How does a protein hold on to a surface that is partly oily and partly charged? The site on this target, an HPr family phosphocarrier protein from Eubacteriales, sets methionines and an isoleucine beside an arginine, a lysine and several polar groups. A binder has to cover the hydrocarbon while leaving the polar atoms with partners or with water.

The target sequence: MKRSFIIKNELGLHARPISKWLAVFKESDALVNVFKGDKKFNGKSMISLMQTAAKKDDEITVEIIGDSEDILIEELSLLIEDGFGE

The starting binder, a 92-residue minibinder: GVDRLIERASEERLRRIVAAGIDIFVKYSDEVPEEIKEAFYRLVERYVRLTRENPEEYRRIARDFIRALLRLIRGHPRMRREFIREIRRIAA

Predicted complex (target, then binder):
């Protein structure tokens, strides 16, 4: 399952938002890919997510492959759309 | 101990050690106080910024991060043992 998001929070994907992102997948064996521009990143790696350098108004595409991908993408969507509570 | 291994490790091995340390911290993060988690966030952000801005200093920056992380997790023996085991596995 694949969906695009616009980053809402001013500081984008820094360590605190990424910690919340990783918690969505804590109990899941799903594969999570993140695309920004031509680059592919590991959506279950803090370093890789920080390397996206995604900031406010940047578009990212998230791909979740595995059990409960529809539930997981919705949980992640709520977090991103809320600007990770920032 | 592991300080000598970290000192001698190649850039490639240091990248693997850093990644392992971060993964281990995230694995146990619910078991540490909030102030420890916030210090960890600052360490990771500093590491990412400094290695991007100073690529020729990578080995020094990575060693400093690994040492700081080992100090930060002193109060969590299981996490610390797991990280030390990974340092030895990767750098040996």

The complexes described here are computer models, and every binding outcome is predicted from them, not measured. The binder meets the target with its second and third helices. Each design is made from the running best and compared with it, beginning with the starting binder.

## Design 1: Glu45Ile

Binder Glu45, in helix 3, hydrogen-bonds to the backbone of target Ala15 and lies against target Ala15 and Met50. What happens when Glu45Ile makes it purely hydrophobic?

Prediction: The edit is severely damaging to modeled binding, and no reliable complex emerges. Isoleucine cannot hydrogen-bond through its side chain, so it may cover a polar backbone group without offering it a partner.

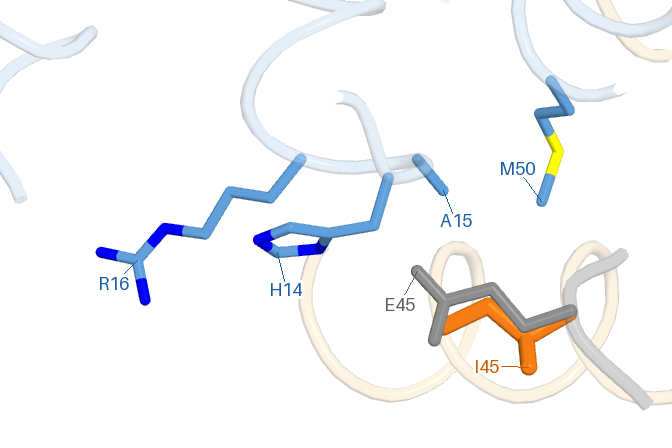
Glu45Ile near target His14, Ala15, Arg16 and Met50, with the old side chain gray, the new one orange and target residues blue. Dashes in these pictures mark polar contacts in a single prediction; the description keeps to bonds found in a majority of the models.

## Design 2: Glu45Ala

Glu45Ala cuts the same binder side chain back to a methyl group. Can the interface spare glutamate's hydrogen bond to target Ala15 and its packing there and on Met50?

Prediction: This design is a poorer predicted binder. Ala45 only grazes target Met50, and the hydrogen bond is gone. The penalty is smaller than with isoleucine, perhaps because alanine leaves room for water.

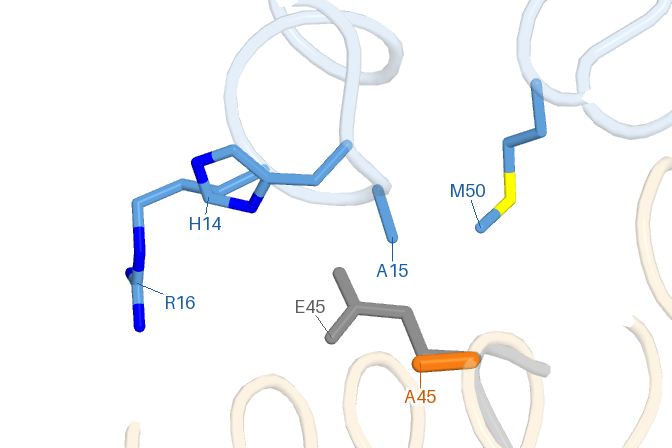
Glu45Ala with target His14, Ala15, Arg16 and Met50.

## Design 3: Asp30Glu and Tyr41Leu

Binder Asp30, in helix 2, forms a salt bridge with target Lys26. Binder Tyr41, in helix 3, rests on target Ala15, Arg16 and Ser19 and hydrogen-bonds to that serine. How do a longer acid and an aliphatic side chain fare in their places?

Prediction: The calculation disfavors the pair. Glu30 touches target Lys26 without a salt bridge, and Leu41 reaches only target Ala15. Elsewhere, binder Glu45 gains contact with target His14, while binder Glu34 loses its salt bridge to target Arg16. The lost polar interactions probably matter, but the cost cannot be divided between the edits.

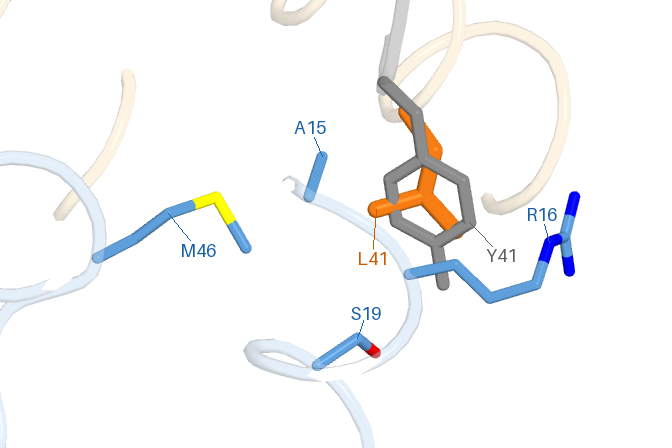
Tyr41Leu with target Ala15, Arg16, Ser19 and Met46.

## Design 4: Glu45Lys

Lysine, like glutamate, is flexible and has a charged tip. With Glu45Lys, can the opposite charge serve where the binder hydrogen-bonds to target Ala15 and touches Met50?

Prediction: The edit is expected to impair binding greatly, and the model finds no dependable placement. Glutamate probably accepts a hydrogen bond from the backbone NH of target Ala15, which lysine's ammonium group cannot do. Nearby target Arg16 may also repel it.

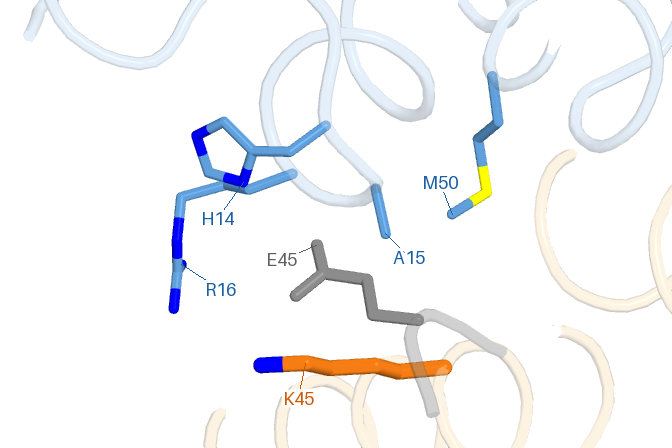
Glu45Lys with target His14, Ala15, Arg16 and Met50.

## Design 5: Ala19Glu

Binder Ala19, in helix 2, makes no lasting contact with the target. What does Ala19Glu do by putting a longer, acidic side chain there?

Prediction: The edit is predicted to be advantageous, and this design becomes the running best. Glu19 lies against target Ile47. Glutamate has methylene groups as well as a charge, and these plausibly extend the cover over the isoleucine while the carboxylate stays in water.

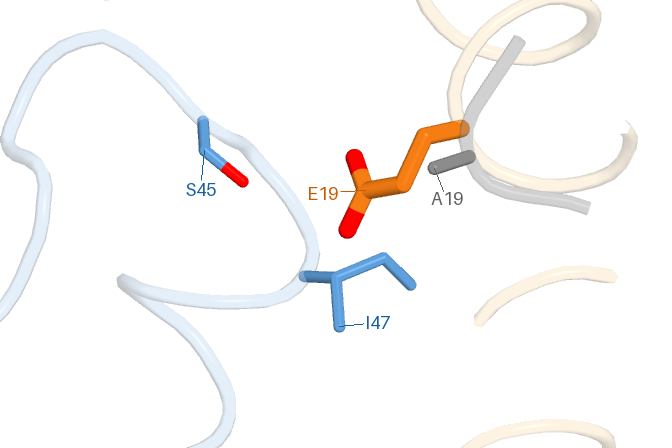
Ala19Glu with target Ser45 and Ile47.

## Design 6: Tyr41His

Binder Tyr41 spreads across target Ala15, Arg16 and Ser19, with a hydrogen bond to the serine. Can histidine, a smaller ring that also forms hydrogen bonds, do the same work?

Prediction: Modeled binding is poorer. His41 keeps the hydrogen bond and touches target Ala15 and Arg16, but no longer packs against Ser19. A new backbone hydrogen bond between binder Lys27 and target Lys26 does not make up the difference. Tyrosine's size and reach appear to matter along with its polarity.

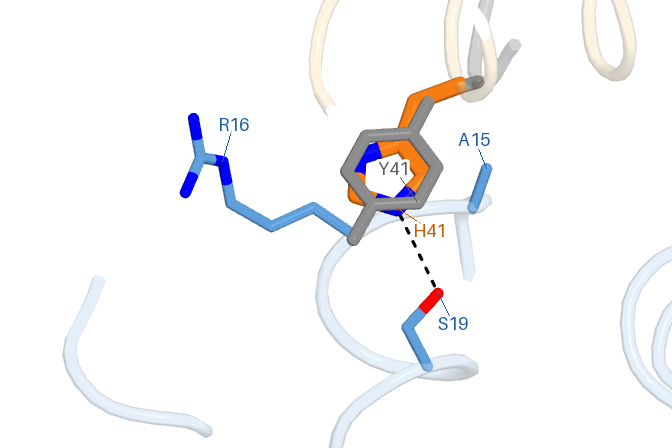
Tyr41His with target Ala15, Arg16 and Ser19.

## Design 7: Tyr47Arg and Val48Leu

In helix 3, binder Tyr47 leans on target Ile47, and binder Val48 meets target Ile47 and Met50. What follows when the ring becomes an arginine and the valine grows into a leucine?

Prediction: The pair is strongly disfavored by the calculation, with no trustworthy arrangement of the two proteins. Arginine may bring charge onto a nonpolar patch, or leucine may crowd it. Either edit, or both, could be responsible.

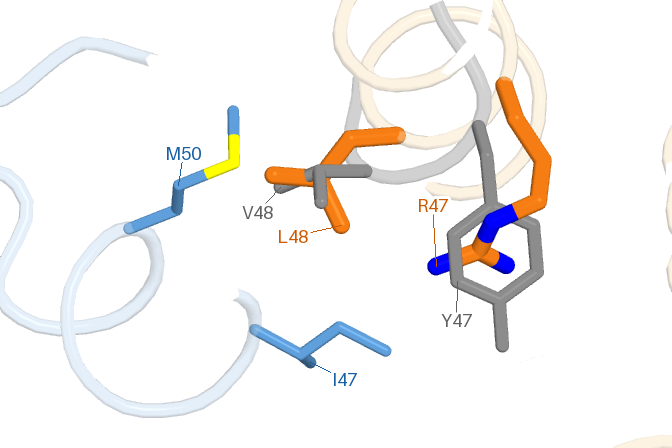
Tyr47Arg and Val48Leu with target Ile47 and Met50.

## Design 8: Glu38Met

Binder Glu38, in helix 3, forms a salt bridge with target Arg16. Does Glu38Met, with a neutral side chain of similar length, suit that spot?

Prediction: The edit is predicted to impair binding. Met38 makes only glancing contact with target Arg16. The arginine seems to need a partner for its charge more than additional nonpolar cover.

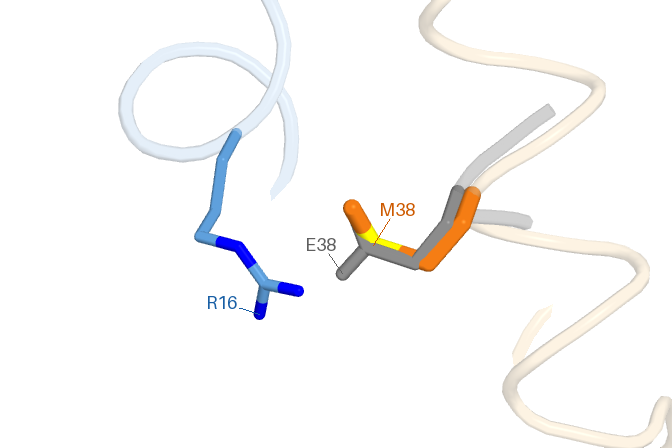
Glu38Met with target Arg16.

## Design 9: Glu38Lys and Tyr41Asp

These edits replace both the binder acid paired with target Arg16 and the binder ring lying across target Ala15, Arg16 and Ser19. Can the negative charge move one helical turn, with a lysine taking its old place?

Prediction: This is a far poorer predicted binder, and its position on the target is uncertain. Lys38 would face a like charge, and Asp41 would cover much less surface than tyrosine. Both explanations fit the earlier results, but neither edit is tested alone.

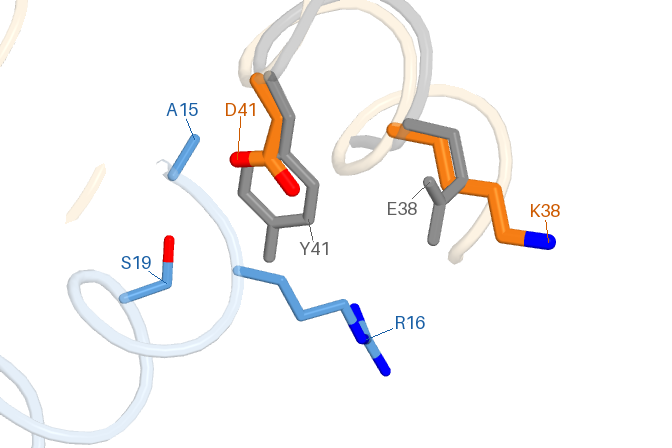
Glu38Lys and Tyr41Asp with target Ala15, Arg16 and Ser19.

## Design 10: Val44Met and Val48Leu

Binder Val44 sits against target Met46 and Met50, and binder Val48, a turn along helix 3, against target Ile47 and Met50. What do larger hydrophobic side chains do here?

Prediction: Together they are predicted to be highly damaging, and no convincing complex forms. The valines may already fill the available space, so that extra bulk holds the helix away. Val48Leu also appears in design 7, but never alone, so its own effect remains unknown.

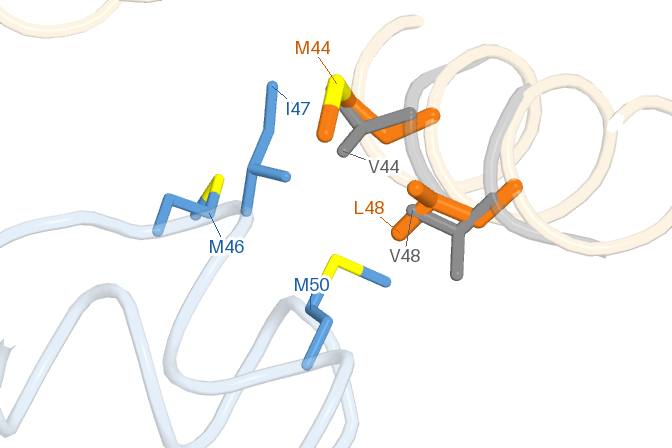
Val44Met and Val48Leu with target Met46, Ile47 and Met50.

## Design 11: Glu45Asp

In the running best, binder Glu45 hydrogen-bonds to target His14 and the Ala15 backbone, and touches Ala15 and Met50. What if Glu45Asp shortens it by a methylene?

Prediction: The calculation favors the edit, which joins Glu19 in the running best. Asp45 keeps both hydrogen bonds but gives up the packing, while binder Val44 gains contact with target Ala15. The shorter acid may let the helix settle closer. Alongside isoleucine, alanine and lysine, it suggests that the carboxylate is what counts at this position.

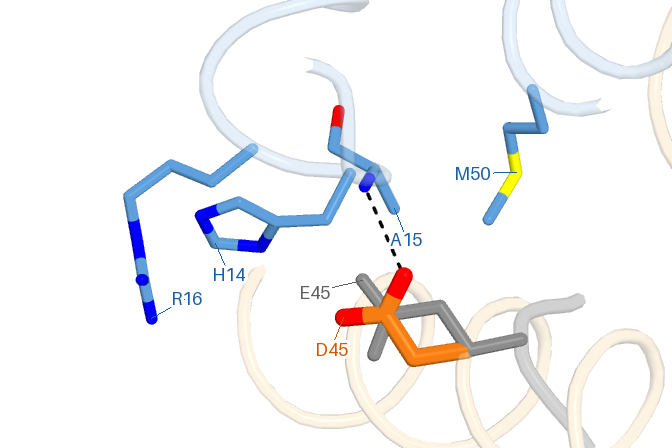
Glu45Asp with target His14, Ala15, Arg16 and Met50.

## Design 12: Ala68Arg

Binder Ala68 lies in helix 4 and has no persistent target contact. Does a long, positively charged side chain there change anything?

Prediction: Ala68Arg is predicted to be tolerated, leaving binding essentially unchanged. Arg68 also stays clear of the target, which probably explains the indifference. The running best keeps its alanine.

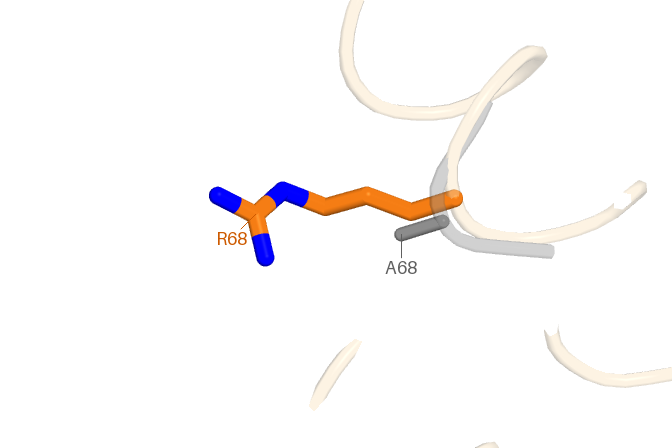
Ala68Arg, with no target residue close enough to be drawn.

## Design 13: Val44Arg

Binder Val44 now nestles among target Ala15, Met46 and Met50. How does Val44Arg, with a long hydrocarbon stem and a charged head, fit among them?

Prediction: The edit is heavily disfavored by the calculation, which yields no secure binding geometry. Arginine would force bulk and charge into a nonpolar space. A tight fit would also account for the result with methionine here, although that design carries a second edit.

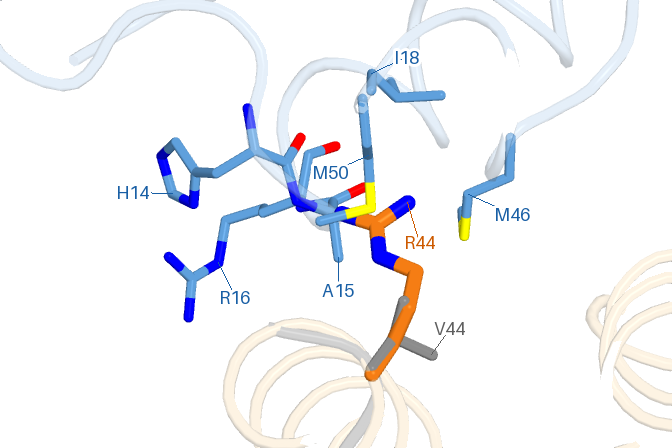
Val44Arg laid onto the earlier design's pose, with target His14, Ala15, Arg16, Ile18, Met46 and Met50.

## Design 14: Val26Leu and His76Tyr

Binder Val26, in helix 2, touches target Leu22, while binder His76 sits in a loop without steady target contact. What comes of enlarging both?

Prediction: The design is a better predicted binder, and both edits pass into the running best. Leu26 packs against target Met46 instead of Leu22, and Tyr76 remains off the interface. Better cover of the methionine is the likelier explanation, but the edits are not separated, so neither can take the credit.

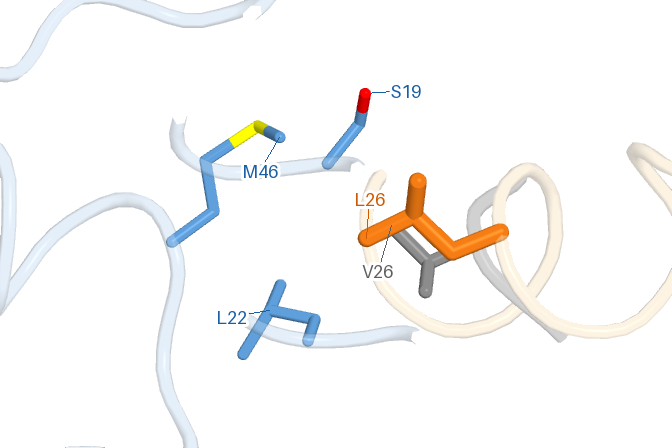
Val26Leu with target Ser19, Leu22 and Met46.

## Design 15: Leu26Phe

Binder Leu26 rests on target Met46. What happens when Leu26Phe puts an aromatic ring in its place?

Prediction: The ring is predicted to impair binding. Phe26 touches target Ser19, Leu22 and Met46, and gains a backbone hydrogen bond with target Lys26, but binder Phe40 loses its contact with Met46. The new ring may displace its neighbor, so wider contact from one residue need not improve the whole interface.

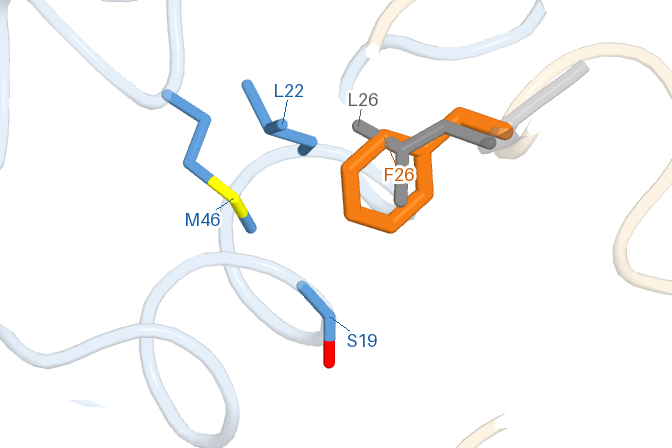
Leu26Phe with target Ser19, Leu22 and Met46.

## Design 16: Glu19Ala and Asp45Glu

Binder Glu19 covers target Ile47, and binder Asp45 hydrogen-bonds to the target Ala15 backbone. With Leu26 and Tyr76 present, what is the effect of returning positions 19 and 45 to their starting residues?

Prediction: Modeled binding becomes much poorer. Ala19 loses touch with the target, while Glu45 keeps the hydrogen bond and again packs on target Ala15 and Met50. Binder Glu34 regains a salt bridge with target Arg16, but binder Val44 leaves target Ala15, and binder Arg52 loses a hydrogen bond to the target Met50 backbone. The longer acid may shift helix 3. The result agrees with the separate gains in designs 5 and 11.

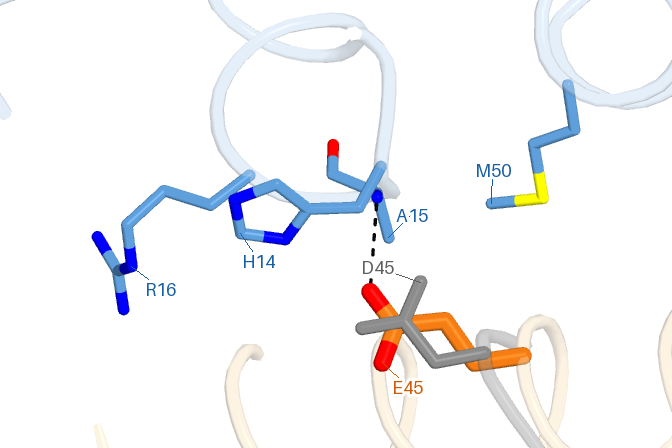
Asp45Glu with target His14, Ala15, Arg16 and Met50.

## Design 17: Phe40Gln

Binder Phe40, in helix 3, lies against target Met46. Can the polar amide of Phe40Gln stand in for the ring?

Prediction: The calculation disfavors the edit, so phenylalanine stays. Gln40 makes no sustained target contact. Aromatic rings pair well with methionine, and losing that pairing probably explains the cost.

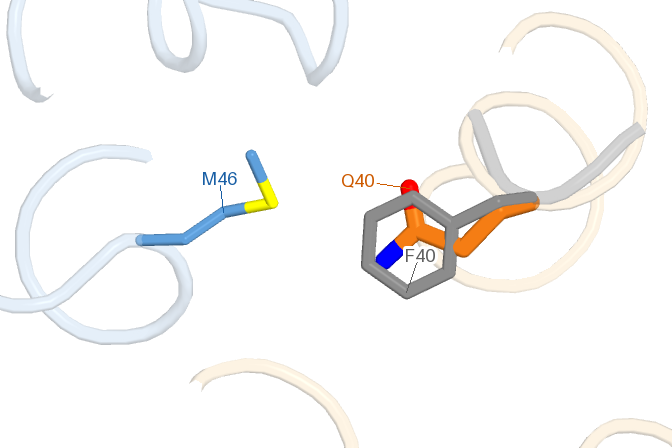
Phe40Gln with target Met46.

## What this target asks of a binder

The overall best is design 14, which carries Ala19Glu, Val26Leu, Glu45Asp and His76Tyr. It is a far better predicted binder than the start, and its interface is modeled with confidence.

Its sequence: GVDRLIERASEERLRRIVEAGIDIFLKYSDEVPEEIKEAFYRLVDRYVRLTRENPEEYRRIARDFIRALLRLIRGYPRMRREFIREIRRIAA

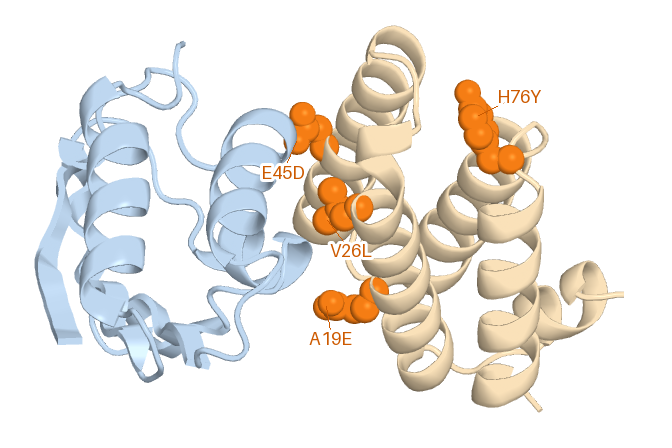
The final complex, with the target pale blue, the binder pale orange and the side chains that differ from the start as orange spheres.

The predictions favor closely fitted nonpolar cover over target Met46, Ile47 and Met50. Binder Ile22, Leu26, Phe40, Val44, Tyr47 and Val48 provide it, extended by the stem of Glu19. Within this group, the calculations prefer leucine to phenylalanine at 26, an aromatic ring to an amide at 40, and a compact, uncharged residue at 44. Evidence for keeping Tyr47 and Val48 comes only from paired edits, and Ile22 is untested.

Around that patch, the predictions favor a short acid at binder position 45 for the target Ala15 backbone, an acid at 38 for target Arg16, and tyrosine at 41 to span target Ala15, Arg16 and Ser19. Binder Asp30 pairs with target Lys26 and binder Arg52 with the target Met50 backbone, though neither is tested alone. The changes they disfavor are removing the acids at 38 and 45, shrinking the ring at 41, and crowding the target's methionines with extra bulk or buried charge.